The target is a DUF4878 domain-containing protein from Bacteroidota, and the sequence used here may represent a single domain of it.

Target sequence: MKRIGFYFLFLLFLLPACLPDKADKDEPGDSDIDAARDFIQAALRGNFKSAANYMLHDSANDERLDAVARMPRSADEKQGLWDATINIHERKLLNDSVSIIVYSNSYYKNNRDTLRVVKKDGAWLVDFKYLFDAHK

The binder is a helical minibinder of 63 residues, with this starting sequence: MSFEEMLEYLKERLKDEPLTFQIIMLYRFLKYIEKHGKKAAEKAVKNIDSYKNPEEFLEFLMQ

Folding the sequences together gives this model.
């Protein structure tokens, strides 16, 4: 009789060690950081259709994401942004539904940017227009 | 200039600016085209170097 079921269970106990790319999500309220990180990563990689999945959909946000998608990028810039890591410098939870995330990427390492993330229907979503409103 | 050429021209002039500033400038330039038309936008972007700094060009675009 083969013991395939026993080996499968033993390997399942090792699987958590094989997921190095996921951030630790044990802390309450980390879902806002996850939404921001997923949005930023997709946008840095030029995957704006994917980035939109993490964004609050309204006309202002959609318009601004479409504008960013039309931004020219050199081959070197595309590769650098694709390979960039994301650093979260600050998380400021303003209330149960609004968070401000300060971040940078390793390609533009001296640039700190700010995202607003809002909770809607139990899901945290990037309120992208906030980035543009800071330049009044 | 074509639409794409204007965007490339603008991006090149902003290459030393922070990424967030480039994104905001690009957005405001697109809004300027929408409001004033391509011919006005071409004239504006060709004169970008006449401004004291890129921030003053951004203020112009937001009119």
């Amino acid at each position: 009789m083969k013991r395939i079921g026993f080996y499968f269970l033993f390997l399942l106990f090792l699987l958590p060690a094989c997921l190095p790319d996921k951030a630790d999500k044990d802390e309450p309220g980390d879902s806002d950081i996850d939404a921001a990180r997923d949005f930023i990563q997709a946008a840095l990689r030029g995957n704006f259709k994917s980035a939109a999945n993490y964004m609050l959909h309204d006309s202002a946000n959609d318009e601004r994401l479409d504008a960013v998608a039309r931004m020219p990028r050199s081959a070197d810039e595309k590769q650098g942004l694709w390979d960039a890591t994301i650093n979260i410098h600050e998380r400021k939870l303003l209330n149960d539904s609004v968070s401000i995330i300060v971040y940078s990427n390793s390609y533009y390492k001296n640039n700190r940017d700010t995202l607003r993330v809002v909770k809607k229907d139990g899901a945290w979503l990037v309120d992208f227009k906030y980035l543009f409103d800071a330049h009044k | 200039m074509s639409f794409e050429e204007m965007l490339e021209y603008l991006k090149e002039r902003l290459k030393d600016e922070p990424l967030t500033f480039q994104i905001i400038m690009l957005y405001r330039f697109l809004k300027y085209i929408e409001k004033h038309g391509k011919k006005a936008a071409e004239k504006a972007v060709k004169n970008i170097d006449s401004y004291k700094n890129p921030e003053e060009f951004l203020e112009f675009l937001m009119q």

The site on the target combines helices and loops. It offers nonpolar side chains, including Ala67, Val68, Met71, Pro72, Phe128, Leu131 and Phe132, alongside Tyr108 and the charged Glu63, Arg64, Arg70, Glu77 and Asp113. The starting binder rests its first helix against the target loop carrying Met71 and Pro72, while its second helix spans the site from Asp113 to Glu63.

All structures and binding effects here are computed, not measured, and may be mistaken. Each trial is made from and compared with the current lead, which is initially the starting design.

Trial 1 tests Q22R, and predicted affinity falls. The binder's Gln22, in the second helix, lies against target Met71. Arginine is longer and positively charged, but the variant cannot be placed on the target reliably, so there are no new contacts to explain the loss. Gln22 stays.

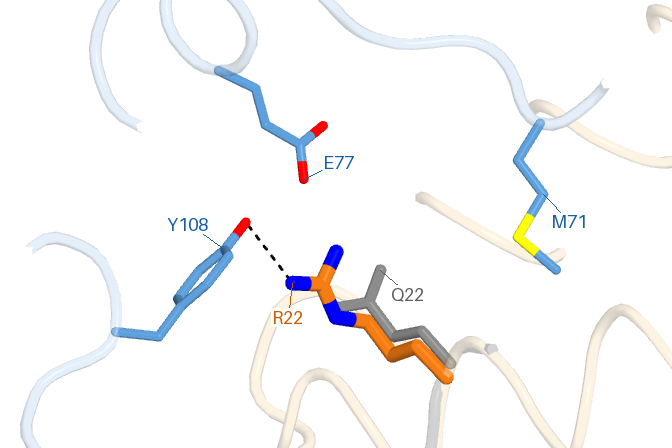
Q22R near target Met71, Glu77 and Tyr108, with the old side chain in gray, the new one in orange and target residues in blue. Here and below, any dashes link polar atoms that lie close in one sampled model; the text counts only contacts that most of the models share.

The E8G and F21L variant of trial 2 is predicted to bind far worse and is dropped. Binder Glu8, in the first helix, rests on target Pro72, while Phe21, in the second, only grazes target His135. No dependable complex emerges for the variant. Glycine removes a side chain and tends to destabilize helices, making E8G a plausible culprit, but the pairing leaves that unproven.

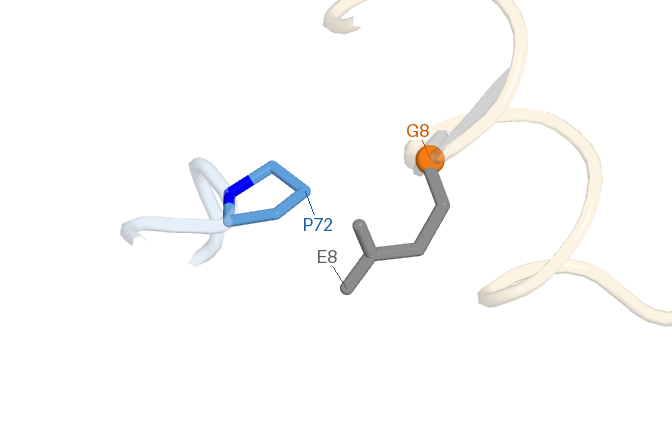
E8G beside target Pro72, with the variant overlaid on the earlier design's pose.

Trial 3 makes I23M, and modelled affinity improves greatly. In the binder's second helix, Ile23 touches target Met71 and Phe132; Met23 keeps Met71 and meets Val68 and Leu131 in place of Phe132. Isoleucine branches next to the backbone, whereas methionine is long and flexible, which probably lets it settle further into this nonpolar patch. This variant becomes the current lead.

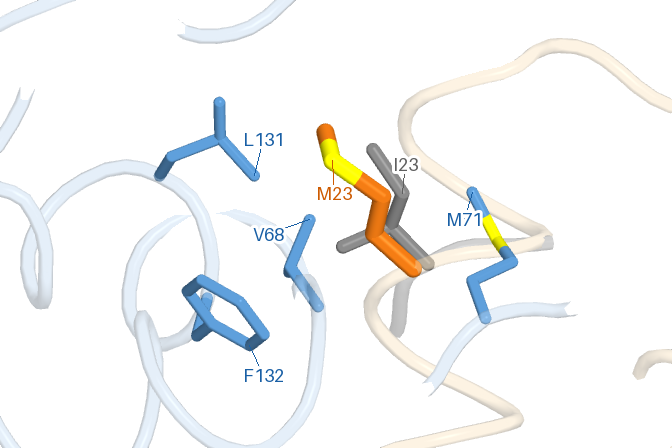
I23M among target Val68, Met71, Leu131 and Phe132.

With Y27F in place in trial 4, the binder roughly matches the current lead in predicted affinity. Tyr27, further along the second helix, lies against target Glu63, Arg64, Ala67 and Phe132 and hydrogen bonds to Arg64. Phenylalanine gives up the bond but keeps all the packing, suggesting that the hydroxyl adds little. The current lead keeps Tyr27.

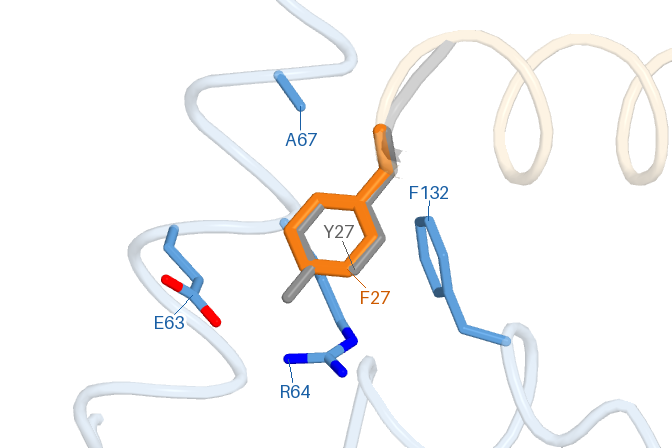
Y27F with target Glu63, Arg64, Ala67 and Phe132.

Trial 5 sets L19H with M62R against the current lead, and computed binding is about equivalent. At the start of the second helix, binder Leu19 touches target Tyr108 and forms a backbone hydrogen bond to target Asn111. Histidine preserves both and adds target Met71, though binder Pro18 loses contact with Asn111. Position 62, in the binder's fourth helix, goes from no stable contact to brushing target Lys136. Neither substitution is carried forward.

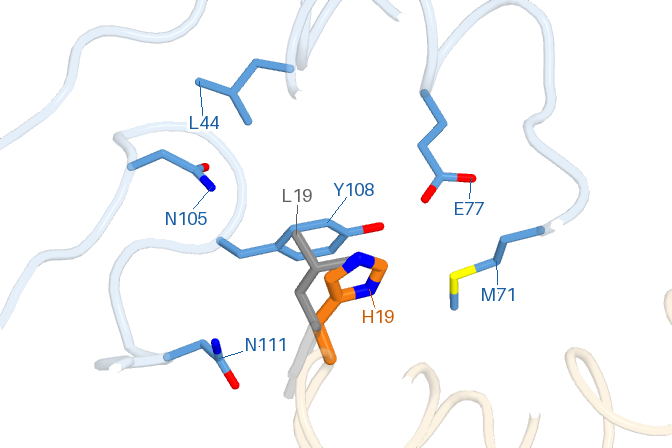
L19H with nearby target residues, including Met71, Tyr108 and Asn111.

Trial 6 combines E8A and M23Q, for a large loss of predicted affinity. These replace the binder's Glu8, which meets target Pro72, and Met23, which meets target Val68, Met71 and Leu131. The variant has no trustworthy bound arrangement. Glutamine is close to methionine in length, but its polar amide is likely costly to bury among those side chains. E8A may contribute too, and both are discarded.

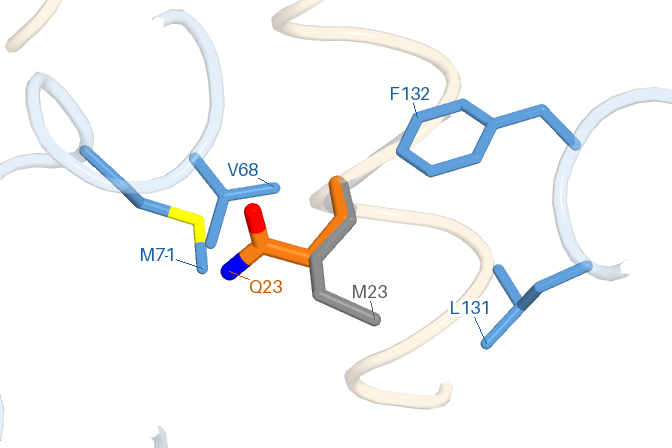
M23Q superimposed on the earlier design's pose, with target Val68, Met71, Leu131 and Phe132.

The L7V variant of trial 7 is expected to bind far worse and is set aside. Binder Leu7 extends from the first helix to target Pro72. Valine is also nonpolar, but it is shorter and less comfortable in a helix. Either property could matter, though the variant's placement is too uncertain to show what happens to the contact.

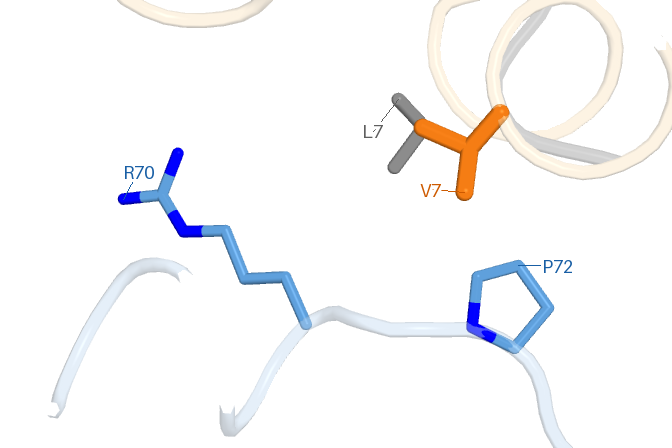
L7V laid onto the earlier design's pose, beside target Arg70 and Pro72.

Trial 8 introduces L19F, and predicted affinity worsens. The binder's Phe19 retains leucine's contacts with target Tyr108 and Asn111 and adds Met71 and Leu81, while binder Phe21 leaves target His135. The contacts do not clearly explain the decline, a reminder that touching more residues need not mean fitting better. Leu19 remains.

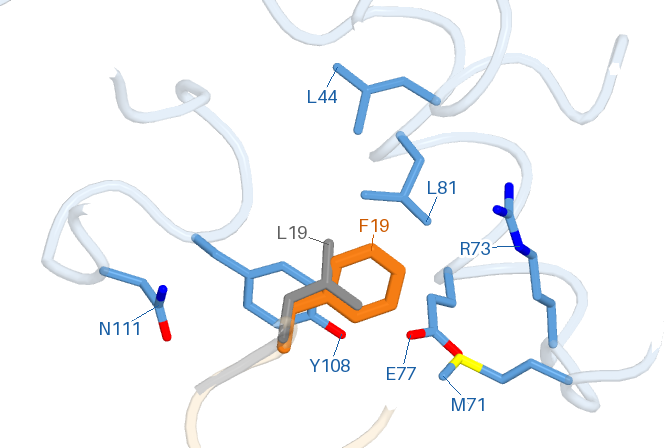
L19F amid target residues including Met71, Leu81, Tyr108 and Asn111.

With I24L in trial 9, the binder falls far below the current lead in modelled binding. Ile24, in the second helix, meets target Phe132 and His135. Leu24 keeps only Phe132, and binder Phe21 also loses His135. Because the two side chains are isomers, the result points to shape: isoleucine's branching seems to suit this surface. Ile24 is retained.

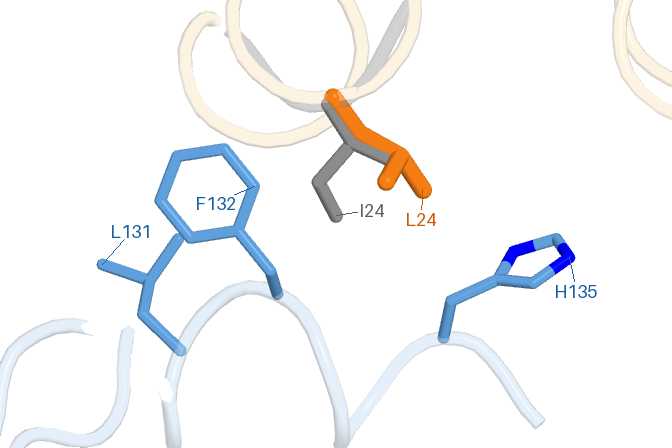
I24L next to target Leu131, Phe132 and His135.

Trial 10 compares Q22R plus E34Q with the current lead, and the prediction is far worse. Where binder Gln22 skims target Met71 and Tyr108, Arg22 forms a salt bridge to Glu77 and a hydrogen bond to Tyr108. Binder Gln34 removes a negative charge near target Glu63. Both look favorable locally, but binder Leu7, Phe21 and Met23 lose their respective contacts with target Pro72, His135 and Leu131. That lost packing may outweigh the polar gains, and the pair is dropped.

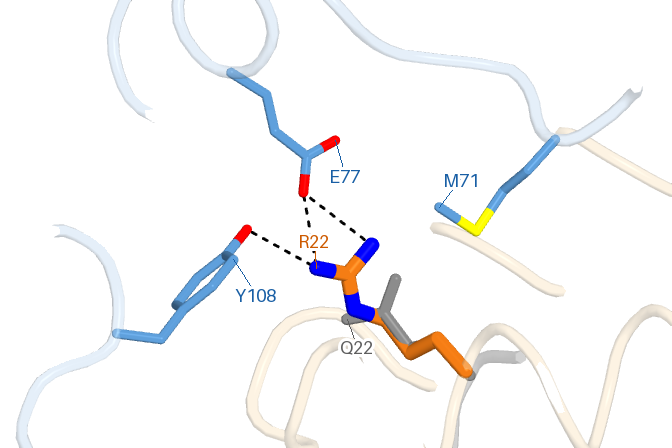
Q22R with target Met71, Glu77 and Tyr108.

Trial 11 tests M23V, with a steep drop in predicted affinity. Binder Val23 still touches target Val68 and Met71 but exchanges Leu131 for Phe132. Like the starting isoleucine, valine is short and branches beside the backbone, so it probably fills the patch less fully. Met23 stays.

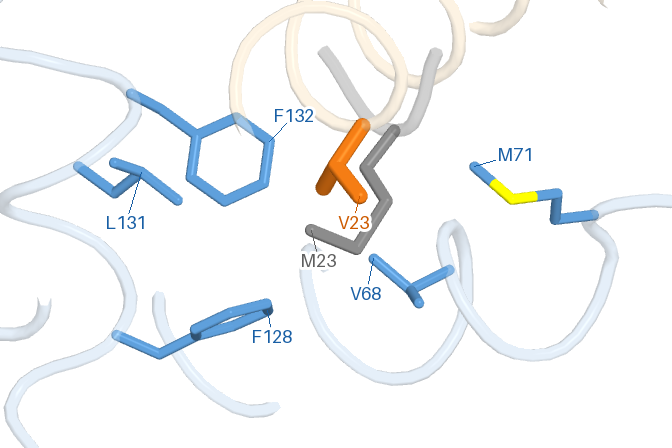
M23V among target Val68, Met71, Phe128, Leu131 and Phe132.

The F3E variant of trial 12 is predicted to bind better and becomes the current lead. Phe3, early in the first helix, makes only glancing contact with target Arg70, whereas Glu3 forms a salt bridge with it. Binder Glu4 now pairs with Arg70 too, and binder Leu7 and Leu30 pack against it. Arginine offers both a charged tip and a hydrocarbon stem, and engaging the two plausibly explains the gain. It comes despite binder Lys11 losing its hydrogen bond to the target Pro72 backbone and binder Phe21 leaving target His135.

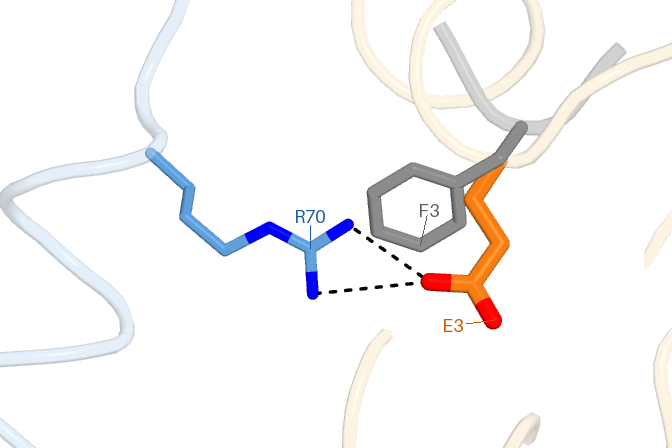
F3E beside target Arg70.

Trial 13 makes Q22R and L26V together, and computed affinity improves. Binder Gln22 had only light contact with target Met71 and Tyr108; Arg22 lies along Met71, hydrogen bonds to Tyr108 and forms a salt bridge with Glu77, which binder Lys11 relinquishes. A helical turn away, Val26 keeps leucine's contact with Met71. Binder Met23 shifts from target Leu131 to Phe128, and binder Leu19 gains target Leu81 while losing its backbone bond to Asn111.

Both substitutions join the current lead. Since Q22R fared poorly alone and with E34Q, its value appears to depend on its surroundings. The smaller Val26 may make room, or Glu3 may steady the first helix, but no variant separates these possibilities.

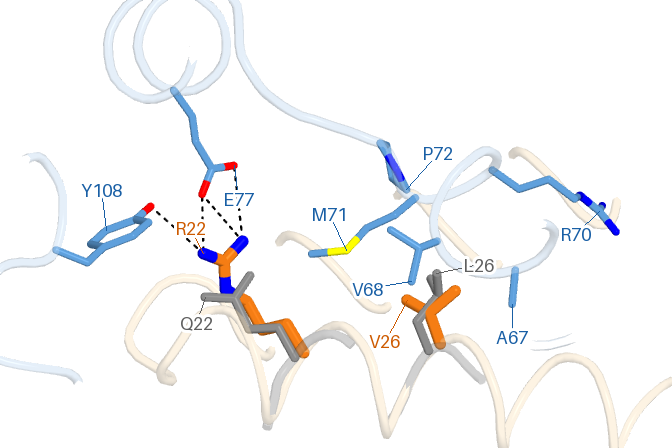
Q22R and L26V with target residues including Met71, Glu77 and Tyr108.

With K11L and M23L in trial 14, the binder is predicted to underperform the current lead. In the first helix, Leu11 adds target Met71 to lysine's contact with Pro72. Leu23 holds target Val68 and Met71 but loses Phe128 and Phe132. Binder Glu4 and Leu7 also disengage from target Arg70, and Leu19 from target Leu81. A need for methionine's reach would fit, although K11L could share the blame. Neither is kept.

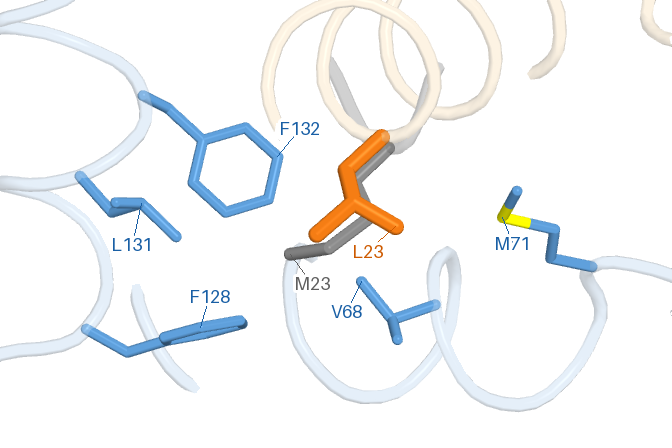
M23L with target Val68, Met71, Phe128, Leu131 and Phe132.

Trial 15 weighs Y27D against the current lead, and modelled binding is far worse. Binder Asp27 gains a salt bridge to target Arg64 and still touches Phe132, but gives up tyrosine's contacts with Glu63 and Ala67. Binder Lys31 now sits near the like-charged target Arg64, and Arg22 slips off target Met71. A charge pair apparently cannot replace the ring's broad surface, so Tyr27 stays.

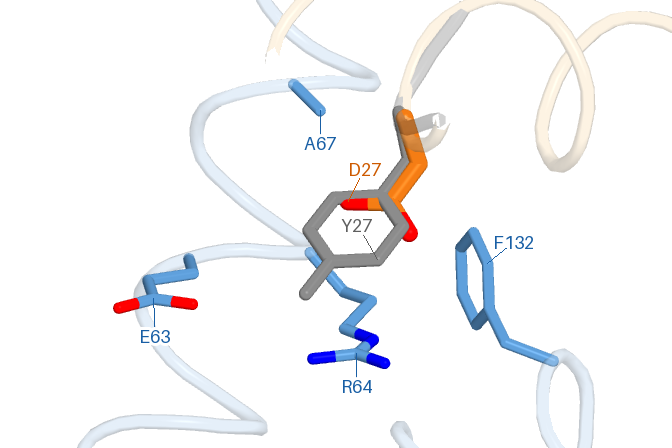
Y27D among target Glu63, Arg64, Ala67 and Phe132.

Trial 16 tests L30S, giving a large predicted loss. Leu30, in the second helix, packs against target Ala67 and Arg70, which the small, polar serine hardly reaches. Binder Glu4 loses its salt bridge to Arg70, and Arg22 its contact with target Met71. Leucine likely both covers this surface and helps position Arg70, and it is retained.

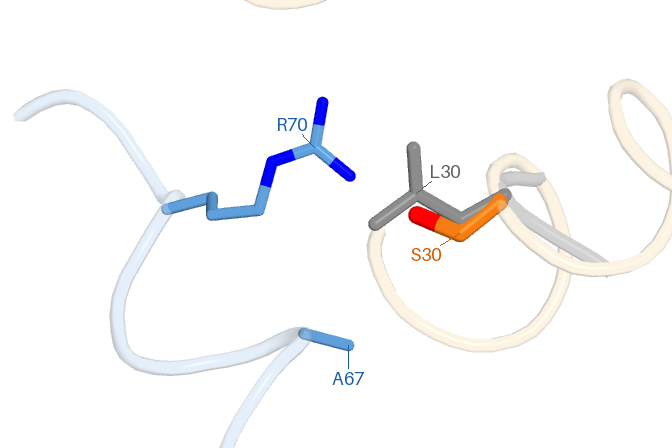
L30S beside target Ala67 and Arg70.

The R22Y and K31H variant of trial 17 is expected to bind worse and is dropped. Binder Tyr22 keeps target Met71 but lacks arginine's bonds to Glu77 and Tyr108, and His31 lacks lysine's salt bridge to target Glu63. Binder Lys11 regains its bonds to Glu77 and the Pro72 backbone while ceasing to pack on that proline. Binder Glu4 and Leu19 also lose target Arg70 and Leu81, respectively. Weaker charge pairing is a reasonable explanation, though neither substitution is isolated.

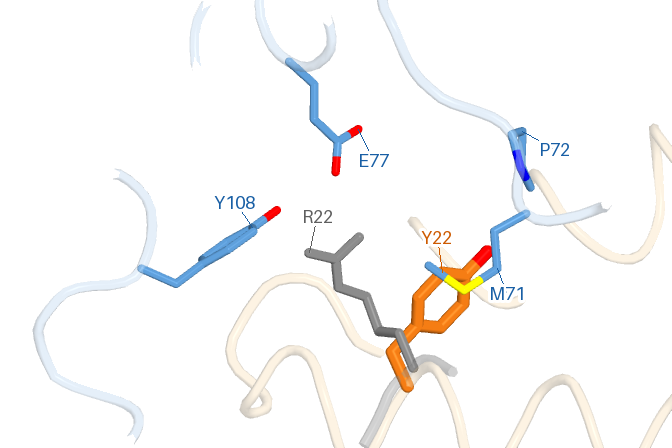
R22Y with target Met71, Pro72, Glu77 and Tyr108.

Trial 18 applies Y27F to the current lead, and predicted affinity is about maintained. Binder Tyr27 now hydrogen bonds to both target Glu63 and Arg64. Phenylalanine forfeits these bonds while preserving the packing, possibly at little cost because water can satisfy the charged groups instead. The current lead is unchanged.

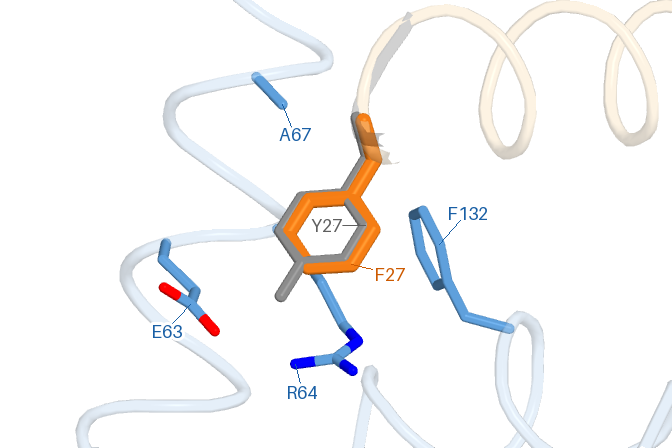
Y27F against target Glu63, Arg64, Ala67 and Phe132.

With Y27F and Y51F in trial 19, the binder is modelled as roughly level with the current lead. Phe27 again keeps the ring contacts without the hydrogen bonds. Position 51 lies in a binder loop and has no lasting target contact with either side chain, which fits the neutral result. Neither substitution is adopted.

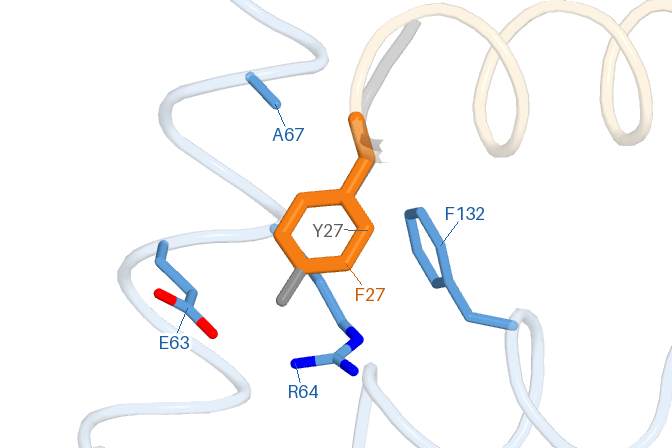
Y27F in the paired variant, with target Glu63, Arg64, Ala67 and Phe132.

The best design in the series is that of trial 13, carrying F3E, Q22R, I23M and L26V. It is predicted to bind far better than the starting design, with a confidently modelled interface.

Its sequence is: MSEEEMLEYLKERLKDEPLTFRMIMVYRFLKYIEKHGKKAAEKAVKNIDSYKNPEEFLEFLMQ

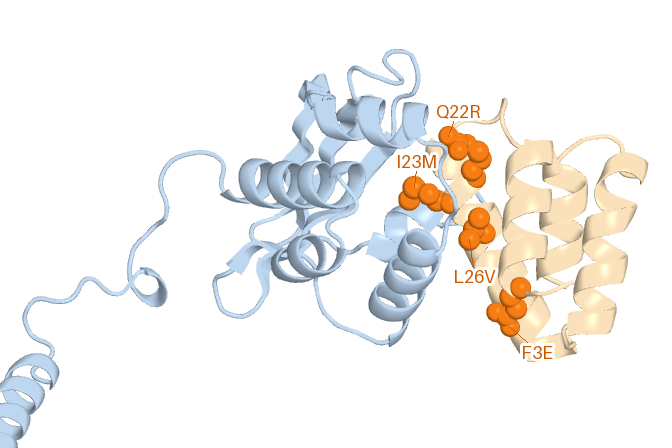
The whole final complex, with the target in pale blue, the binder in pale orange and side chains that differ from the start as orange spheres.

Against this target, the predictions favor a binder whose second helix presents a closely fitted nonpolar face. That means methionine at 23 reaching toward target Val68, Met71, Phe128 and Phe132, isoleucine at 24 against Phe132, and leucine at 30 over Ala67 and Arg70. Binder position 27 is best served by an aromatic ring, either tyrosine or phenylalanine, while 19 accepts leucine or, apparently, histidine. On the first helix, leucine at 7 covers target Arg70 and Pro72.

Around that face, the predictions favor complementary charges: binder Glu3 and Glu4 for target Arg70, Lys31 for target Glu63, and Arg22 for target Glu77, the last favored only in the company of Glu3 and Val26. They argue against shorter side chains at binder positions 7, 23 and 30, aspartate at 27, phenylalanine at 19 and leucine at 24. Glycine at 8 and glutamine at 23 are also suspect, though each was seen only in a pair. Above all, they discourage adding a salt bridge at the expense of nonpolar packing.